# Designing a nanobody against a GspE N-terminal domain

The nanobody covers a mostly helical surface of its target, a type II secretion system protein GspE N-terminal domain-containing protein from Chromatiales. On this surface, a phenylalanine and a few aliphatic side chains lie among charged glutamates, arginines and lysines.

Target sequence: MFQHTGMSVTPNKPLLAGLARTLAGAGLLNEERTYEAAQEAAKRKVPFVSFLVESKLISSSDIAWVASKEFGVPLLDINAFEFDPEITKMVAENLIKKHHGFPLFKRGNRLFIGVSDPTNLQALDEIKFHVGANTEAVLVEEDKLAKAIEKALDAADTSLSQLGNLCKSPRSDR

Starting nanobody sequence: DVQLVESGGGLVQPGGSLRLSCAASESISGISFMAWYRQGPGEQRELVAVILSDGYTNYADSVKGRFTISRDNAKNMVYLLMSNLRPEDTAVYYCNRVGYEPWGQGTQVTVSS

Modelled complex:
Amino acid sequence: MFQHTGMSVTPNKPLLAGLARTLAGAGLLNEERTYEAAQEAAKRKVPFVSFLVESKLISSSDIAWVASKEFGVPLLDINAFEFDPEITKMVAENLIKKHHGFPLFKRGNRLFIGVSDPTNLQALDEIKFHVGANTEAVLVEEDKLAKAIEKALDAADTSLSQLGNLCKSPRSDR
Amino acid sequence: DVQLVESGGGLVQPGGSLRLSCAASESISGISFMAWYRQGPGEQRELVAVILSDGYTNYADSVKGRFTISRDNAKNMVYLLMSNLRPEDTAVYYCNRVGYEPWGQGTQVTVSS
């Protein structure tokens, strides 16, 4: 019988969770590299999927395929999508930018939000509260989503009006 | 913070080779994600190669098989070996940490017949 103390002397490194765990489990990037990417994305305050794609660690299409399969969220080709301005207007541009999600279409009482990370439930909940409609995720490839968001944000920047509601206060942000 | 200085650019004929160098002012052994980027005339800056601290590399499709990124942590250097150069590789090349906003001056690579 082995004599083990039962005490870990290893660093308290958190286990992978959510999308990061799913991508590592699918073999798209090993666990250690996936953890480092998640930490760096958080440090840089950028969306995890945006970091992965922009750094060329995992392709947009591979992430979207695996995430759609593992989370049961339908994958939409946004390039074949025809925007309805009435639907696009339902979500303020600052919320689109803040949450990295793009309103696509509505069916009955449900607003479908294009996202590249289906585990970002806070985004769906916050959009639901602001627009007064139920929200559901539809998966979109990150590179296509980022372009759609950039196109929608070509109007004037409205972030100043939202600063007190959305940001943690820096010492002087009052 | 780490200062990064690019060098090794120049004028080269199509099919030629160049090795770009990136000198860091401090140790890079603790920097997980180093990369080379390029920006052609009138174009957006794009990542062309990435290297992680464990030696994992990946490349943009346009340069796969022609470019090789490497790092020498002991010398605080990152390199980009470019071979079989094409006119479309003409750009200013930048070395940076992935996600870091301040950019160096870059080094010009011009491929012309």
């Amino acid at each position: 019988m082995f004599q083990h103390t039962g005490m870990s002397v290893t660093p308290n490194k958190p286990l992978l969770a959510g999308l990061a765990r799913t991508l590592a489990g699918a073999g798209l990037l090993n666990e250690e590299r996936t953890y480092e990417a998640a930490q760096e994305a958080a440090k840089r305050k950028v969306p995890f999927v945006s970091f992965l794609v922009e750094s060329k660690l995992i392709s947009s299409s591979d992430i979207a395929w695996v995430a759609s399969k593992e989370f049961g969220v339908p994958l939409l080709d946004i390039n074949a999508f025809e925007f309805d301005p009435e639907i696009t207007k339902m979500v303020a541009e600052n919320l689109i930018k803040k949450h990295h999600g793009f309103p696509l279409f509505k069916r009955g009482n449900r607003l479908f939000i294009g996202v590249s990370d289906p585990t970002n439930l806070q985004a769906l909940d916050e959009i639901k509260f602001h627009v007064g409609a139920n929200t559901e995720a539809v998966l979109v490839e990150e590179d296509k989503l980022a372009k759609a968001i950039e196109k929608a944000l070509d109007a004037a920047d409205t972030s100043l009006s939202q600063l007190g509601n959305l940001c943690k206060s820096p010492r002087s942000d009052r | 913070d780490v200062q990064l200085v690019e060098s090794g650019g120049g004028l080269v004929q199509p099919g030629g080779s160049l090795r770009l160098s990136c000198a860091a002012s401090e140790s890079i052994s603790g920097i997980s994600f180093m990369a080379w980027y390029r920006q052609g005339p009138g174009e957006q800056r794009e990542l062309v190669a990435v290297i992680l601290s464990d030696g994992y590399t990946n490349y943009a499709d346009s340069v796969k098989g022609r470019f090789t990124i490497s790092r020498d942590n002991a010398k605080n250097m990152v390199y980009l070996l470019m071979s079989n150069l094409r006119p479309e590789d003409t750009a200013v090349y930048y070395c940076n940490r992935v996600g870091y906003e301040p950019w160096g001056q870059g080094t010009q690579v011009t491929v012309s017949s």

Residues are numbered sequentially along each chain, not by an antibody convention. All structures and binding outcomes here are computed, and only experiments could confirm them.

In the starting model, the binder's CDR1 loop rests Phe33 against the target. Its CDR2 loop meets target Leu29, Arg33, Lys56 and Leu57, its CDR3 loop reaches target Arg44 and Phe51, and its framework Leu47 lies against target Ser55 and Lys56. Each mutant carries a substitution in the binder and is compared with the running best, which at first is the starting design.

1. What happens on changing phenylalanine 33 to leucine? The mutant ranks lower. In CDR1, binder Phe33 nestles against target Ala37, Phe51 and Leu57, as well as Glu36 and Glu40. With leucine, the binder cannot be placed reliably on the target, so its new contacts are unknown. Leucine is still hydrophobic, but it probably cannot cover this patch as a broad aromatic ring does.

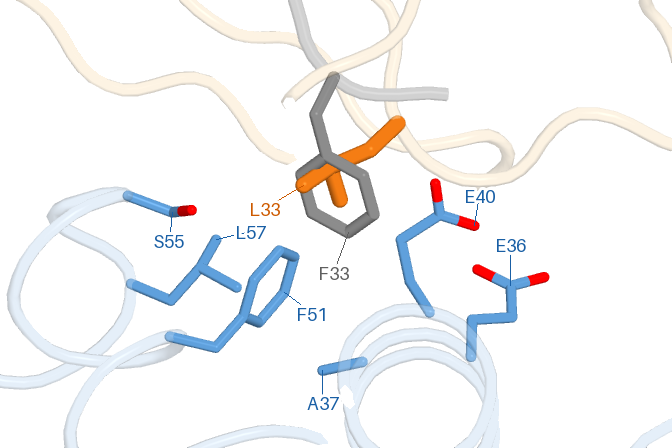
Binder phenylalanine 33 (gray) to leucine (orange), with target residues including Ala37, Phe51 and Leu57 in blue. The close-ups each come from a single predicted structure, whose polar contacts are dashed; the text follows the consensus of the predictions, so the two can differ.

2. How does valine 98 to arginine fare? It is predicted to be damaging. Binder Val98, in CDR3, makes a nonpolar contact with target Phe51, and the mutant has no dependable bound model. A long, charged side chain seems a poor match for that contact, especially with the target's positive Lys43 and Arg44 nearby.

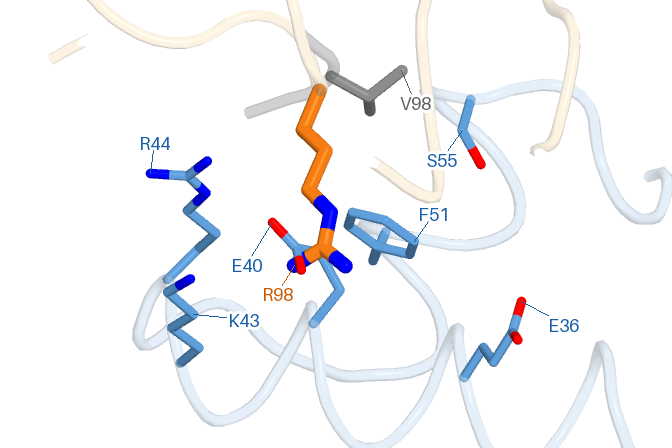
Valine 98 to arginine, overlaid on the earlier pose, with target Lys43, Arg44 and Phe51.

3. What does serine 53 to threonine do? This mutant is predicted to bind worse. Binder Ser53, in CDR2, only grazes target Glu36, yet threonine leaves the binding arrangement uncertain. The added methyl group might disturb the loop, but so faint a contact does not explain the result.

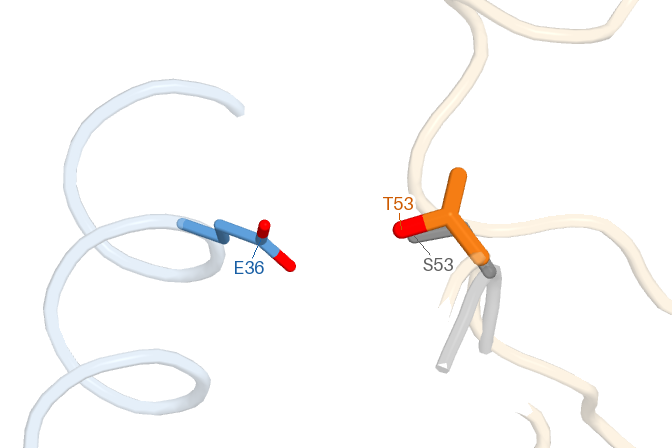
Serine 53 to threonine, beside target Glu36.

4. Where does tyrosine 56 to histidine rank? It falls below the running best. The ring of binder Tyr56, in CDR2, lies against target Leu29, Arg33 and Leu57, whereas the histidine mutant finds no convincing placement. A smaller, more polar ring presumably covers the leucines less well.

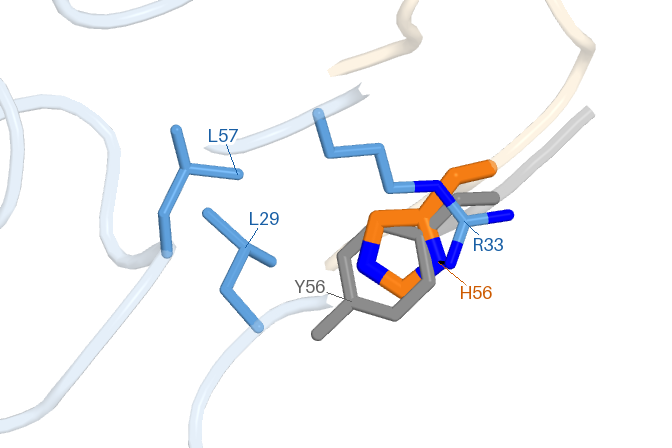
Tyrosine 56 to histidine, with target Leu29, Arg33 and Leu57.

5. What comes of changing valine 98 to methionine? The result is inferior by the score. Binder Val98 touches target Phe51, but the methionine complex is too uncertain to show what replaces that contact. Hydrophobicity alone appears insufficient here, and a long, flexible side chain may fit less well than compact valine.

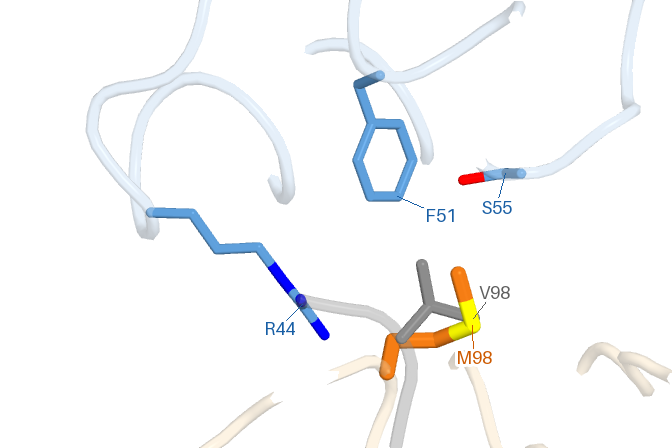
Valine 98 to methionine, near target Arg44, Phe51 and Ser55.

6. How does the design respond to valine 50 to glutamine? The modelled interface deteriorates. Binder Val50, in CDR2, has only a glancing contact with target Ser55, and the mutant's position on the target is unresolved. The contacts offer little explanation, though valine may help support neighbouring binder side chains.

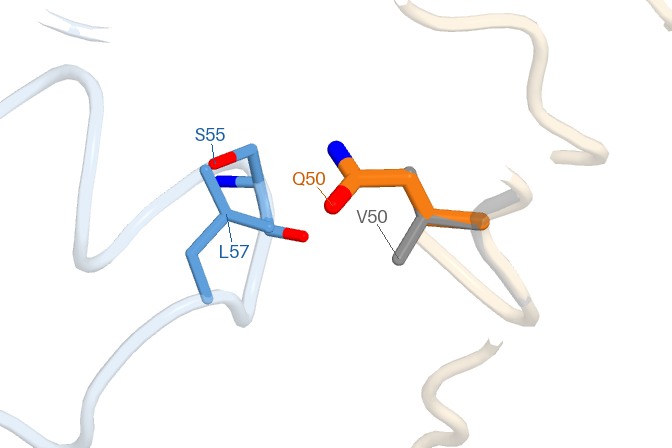
Valine 50 to glutamine, overlaid on the earlier pose, with target Ser55 and Leu57.

7. What is the effect of leucine 52 to glycine? The substitution is predicted to be damaging. Binder Leu52, in CDR2, leans on target Arg33 and Leu57, and no trustworthy complex emerges without it. Glycine has no side chain to fill that space and may also loosen the loop.

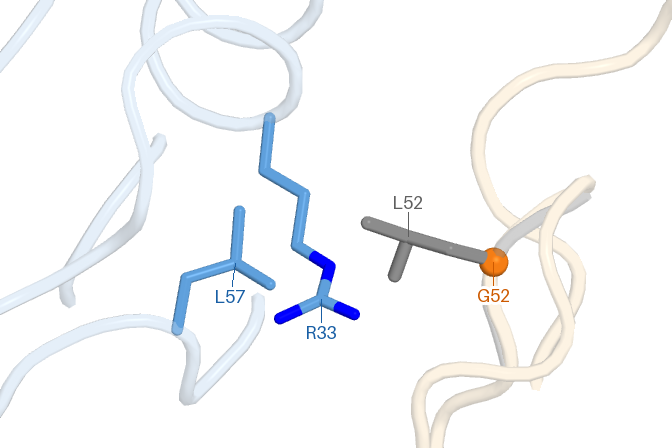
Leucine 52 to glycine, overlaid on the earlier pose, with target Arg33 and Leu57.

8. How does asparagine 58 to serine compare? It ranks higher and becomes the running best. Binder Asn58, in CDR2, forms a hydrogen bond to the backbone of target Lys56. Serine keeps that bond and also fits against Lys56, suggesting that a shorter polar side chain lets the surfaces sit more snugly.

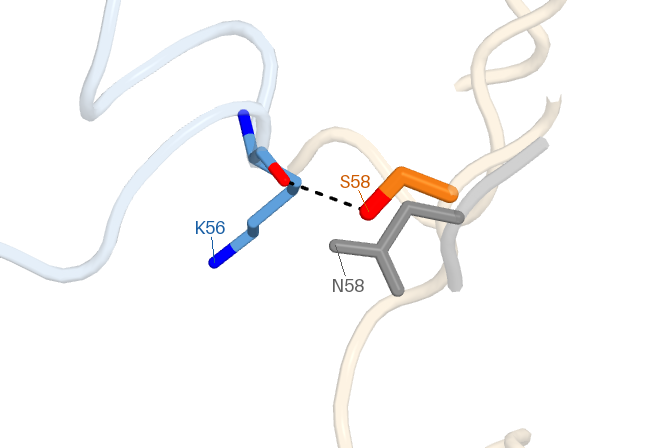
Asparagine 58 to serine, beside target Lys56.

9. With binder Ser58 carried forward, what does tyrosine 100 to glutamine do? The mutant is predicted to bind far worse. Binder Tyr100, in CDR3, lies against target Arg44, while glutamine gives no reliable binding geometry. An aromatic ring offers arginine a broad, flat face, which a small amide probably cannot match.

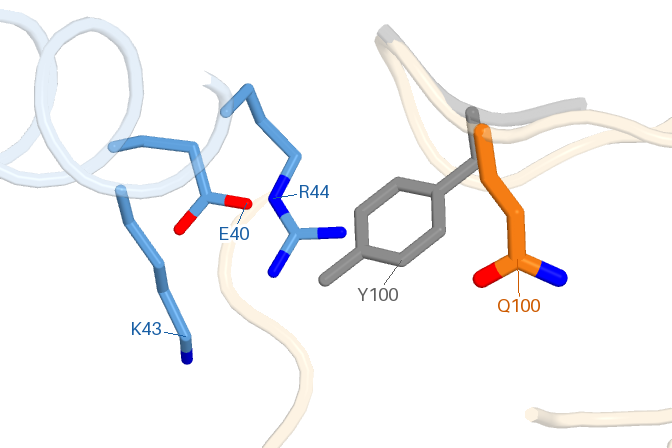
Tyrosine 100 to glutamine, overlaid on the earlier pose, with target Glu40, Lys43 and Arg44.

10. How does tyrosine 56 to histidine fare alongside binder Ser58? It ranks far lower than the running best. Binder Tyr56 still covers target Leu29, Arg33 and Leu57, and histidine again leaves the placement in doubt. The nearby serine evidently does not compensate for losing the tyrosine.

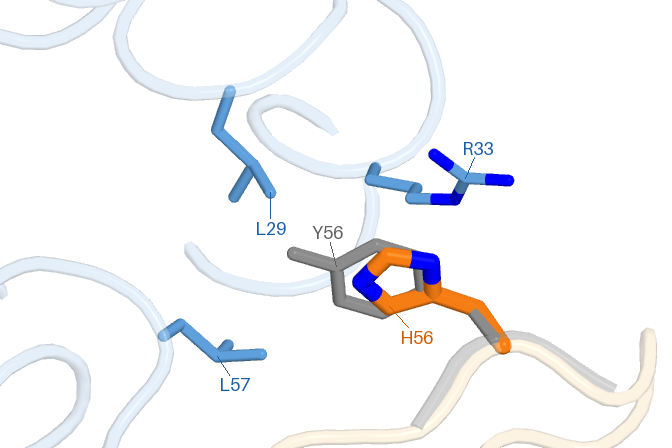
Tyrosine 56 to histidine, overlaid on the earlier pose, with target Leu29, Arg33 and Leu57.

11. What follows from tyrosine 100 to histidine? The modelled interface deteriorates sharply. Binder Tyr100 rests on target Arg44, but the histidine mutant has no well-defined bound position. Histidine is aromatic too, yet its smaller, more polar ring is generally a poorer partner for a positive charge, which may account for the loss.

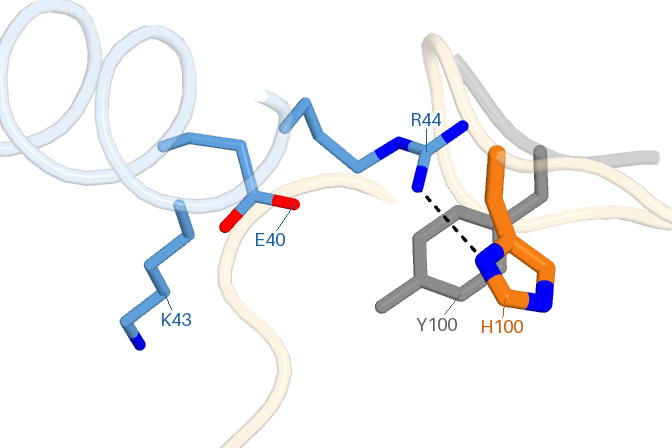
Tyrosine 100 to histidine, near target Glu40, Lys43 and Arg44.

12. Where does valine 98 to isoleucine leave the design? It ranks lower. Isoleucine keeps valine's branching and adds just one carbon, but the contact with target Phe51 gives way to an uncertain complex. Together with arginine and methionine, this suggests that the position has little room for anything larger than valine.

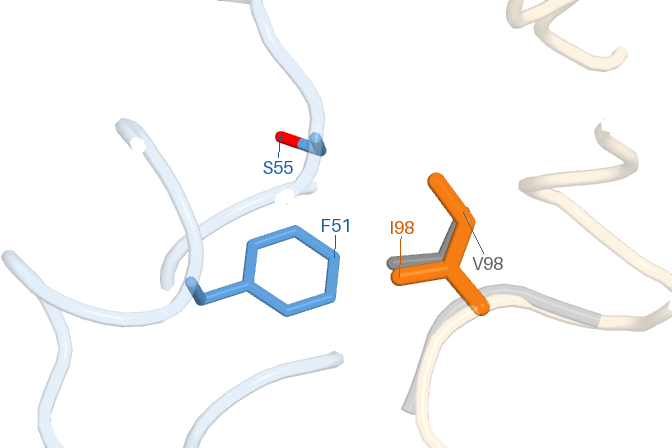
Valine 98 to isoleucine, with target Phe51 and Ser55.

13. What happens with aspartate 54 to leucine? It is predicted to be severely damaging. Binder Asp54, in CDR2, forms a salt bridge with target Arg33. Leucine has a similar shape but no charge, and the mutant cannot be positioned with confidence. The lost charge pair is the likely cause.

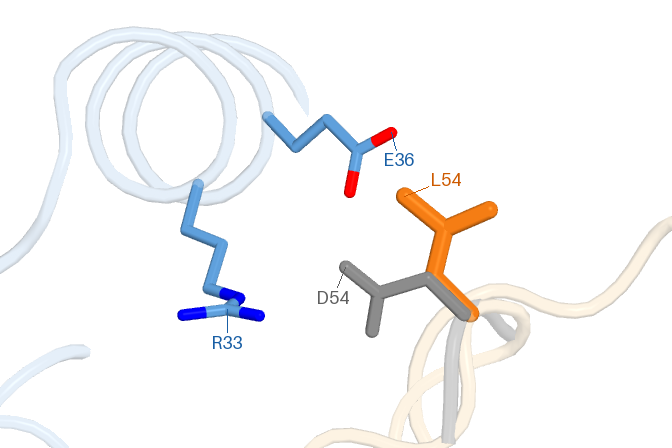
Aspartate 54 to leucine, overlaid on the earlier pose, with target Arg33 and Glu36.

14. How does phenylalanine 33 to aspartate turn out? By the score, it is far inferior. The binder loses the ring that covers target Ala37, Phe51 and Leu57, and no credible bound arrangement remains. Aspartate would also bring negative charge close to target Glu36 and Glu40, so repulsion probably adds to the loss of packing.

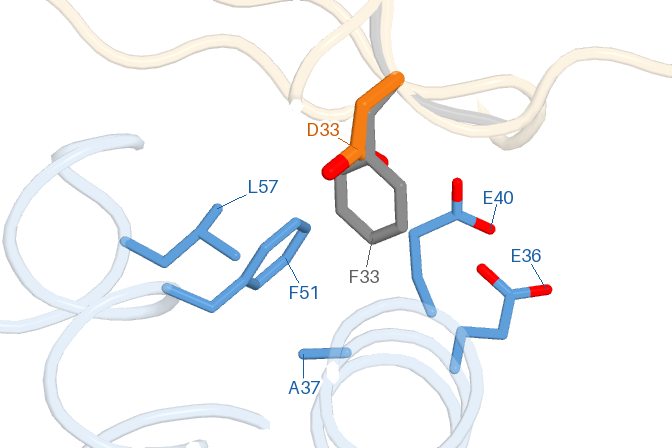
Phenylalanine 33 to aspartate, overlaid on the earlier pose, with target Glu36, Glu40 and Phe51.

15. What does tyrosine 56 to tryptophan do? The mutant ranks far lower. Binder Tyr56 fits against target Leu29, Arg33 and Leu57, but with tryptophan the complex is too doubtful to assign contacts. Since both a smaller and a larger ring lose ground, this site seems to favor the particular size and shape of tyrosine.

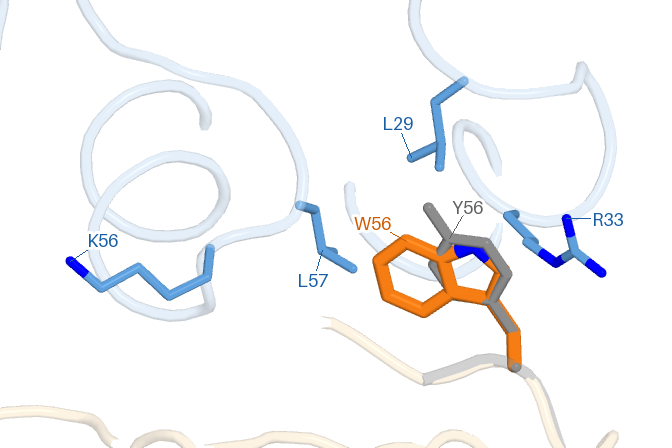
Tyrosine 56 to tryptophan, overlaid on the earlier pose, with target Leu29, Arg33, Lys56 and Leu57.

16. What comes of changing serine 53 to lysine? The mutant is predicted to bind far better and becomes the running best. Binder Ser53 has no consistent target contact at this stage, whereas Lys53 forms a salt bridge with target Glu36. Lysine's reach and positive charge, both missing from the threonine tried earlier, probably explain the gain.

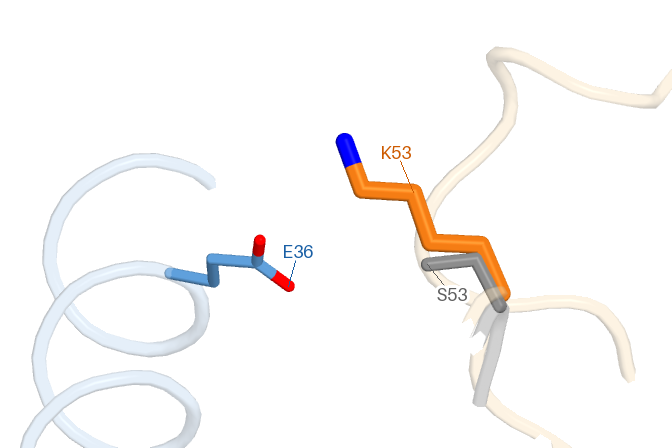
Serine 53 to lysine, beside target Glu36.

17. With binder Lys53 and Ser58 in place, how does glycine 99 to tyrosine fare? The modelled interface improves, making this mutant the running best. Binder Gly99, in CDR3, only brushes target Arg44. Tyr99 spreads across target Arg44, Val46, Phe51 and Glu54, and its backbone forms a hydrogen bond to Arg44. Nearby, binder Val98 gains contact with target Ser55, and binder Tyr100 gains a hydrogen bond to target Glu40. These additions apparently outweigh any repulsion as binder Arg97 comes close to target Lys43.

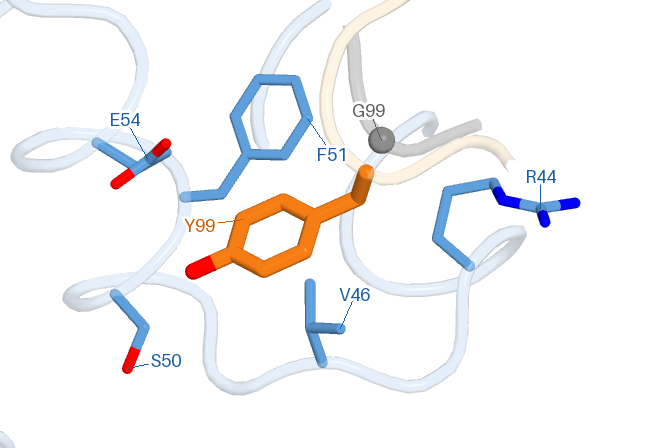
Glycine 99 to tyrosine, with target Arg44, Val46, Phe51 and Glu54.

18. With binder Tyr99 also carried forward, what is the effect of tyrosine 100 to lysine? The mutant is predicted to bind worse. Lysine still lies against target Arg44, but it sets a positive charge beside it and lacks the tyrosine's hydrogen bond to target Glu40. Binder Arg97 now sits close to Arg44 as well. Hydrogen bonds from the binder's Tyr99 backbone to target Arg44 and from its framework Gln44 to target Glu150 disappear, as does the contact of binder Val98 with target Ser55. Crowded positive charges and lost bonds probably both contribute.

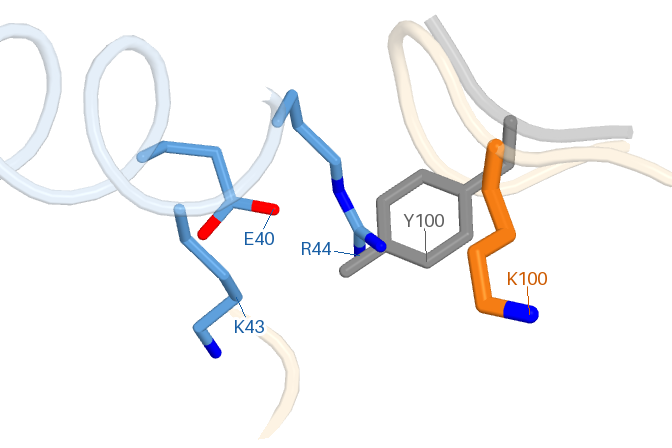
Tyrosine 100 to lysine, with target Glu40, Lys43 and Arg44.

The best design overall combines asparagine 58 to serine, serine 53 to lysine and glycine 99 to tyrosine. It ranks far higher than the starting design, and its interface is modelled with confidence.

Final nanobody sequence: DVQLVESGGGLVQPGGSLRLSCAASESISGISFMAWYRQGPGEQRELVAVILKDGYTSYADSVKGRFTISRDNAKNMVYLLMSNLRPEDTAVYYCNRVYYEPWGQGTQVTVSS

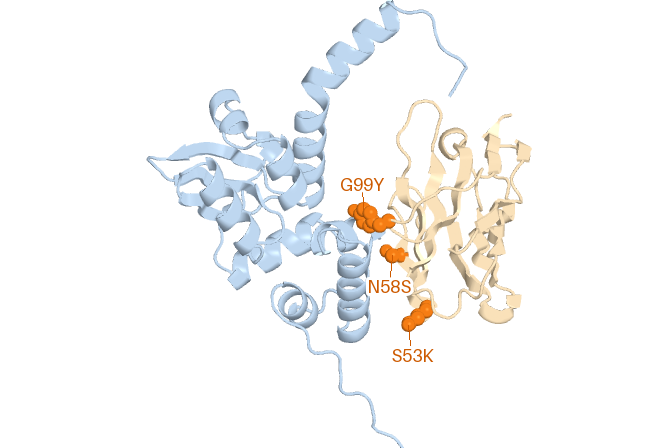
The whole final complex, with the target in pale blue, the binder in pale orange and the substituted side chains Lys53, Ser58 and Tyr99 as orange spheres.

The predictions favor a binder that covers this target's nonpolar patches with well-fitted side chains. Binder Phe33 supplies a broad ring over target Ala37, Phe51 and Leu57, Tyr56 covers target Leu29, Arg33 and Leu57, and compact Val98 meets target Phe51. Tyrosines at binder positions 99 and 100 suit target Arg44, offering both packing and hydrogen bonds. Binder Val50 and Leu52 appear worth keeping, although each faces only one alternative.

Around these contacts, the predictions favor complementary charges and a small polar residue at binder position 58, bonded to the backbone of target Lys56. Binder Asp54 pairs with target Arg33, and a long, positive side chain at binder position 53 suits target Glu36. The latter salt bridge is less certain: it appears when lysine is introduced, but is not among the final model's contacts, where binder Ser32 forms a hydrogen bond to Glu36.

The predictions argue against a smaller or acidic side chain at binder position 33, a smaller or larger ring at 56, extra bulk at 98 and removal of the negative charge at 54. At position 100, they disfavor trading tyrosine for a smaller polar side chain or for a positive charge beside target Arg44.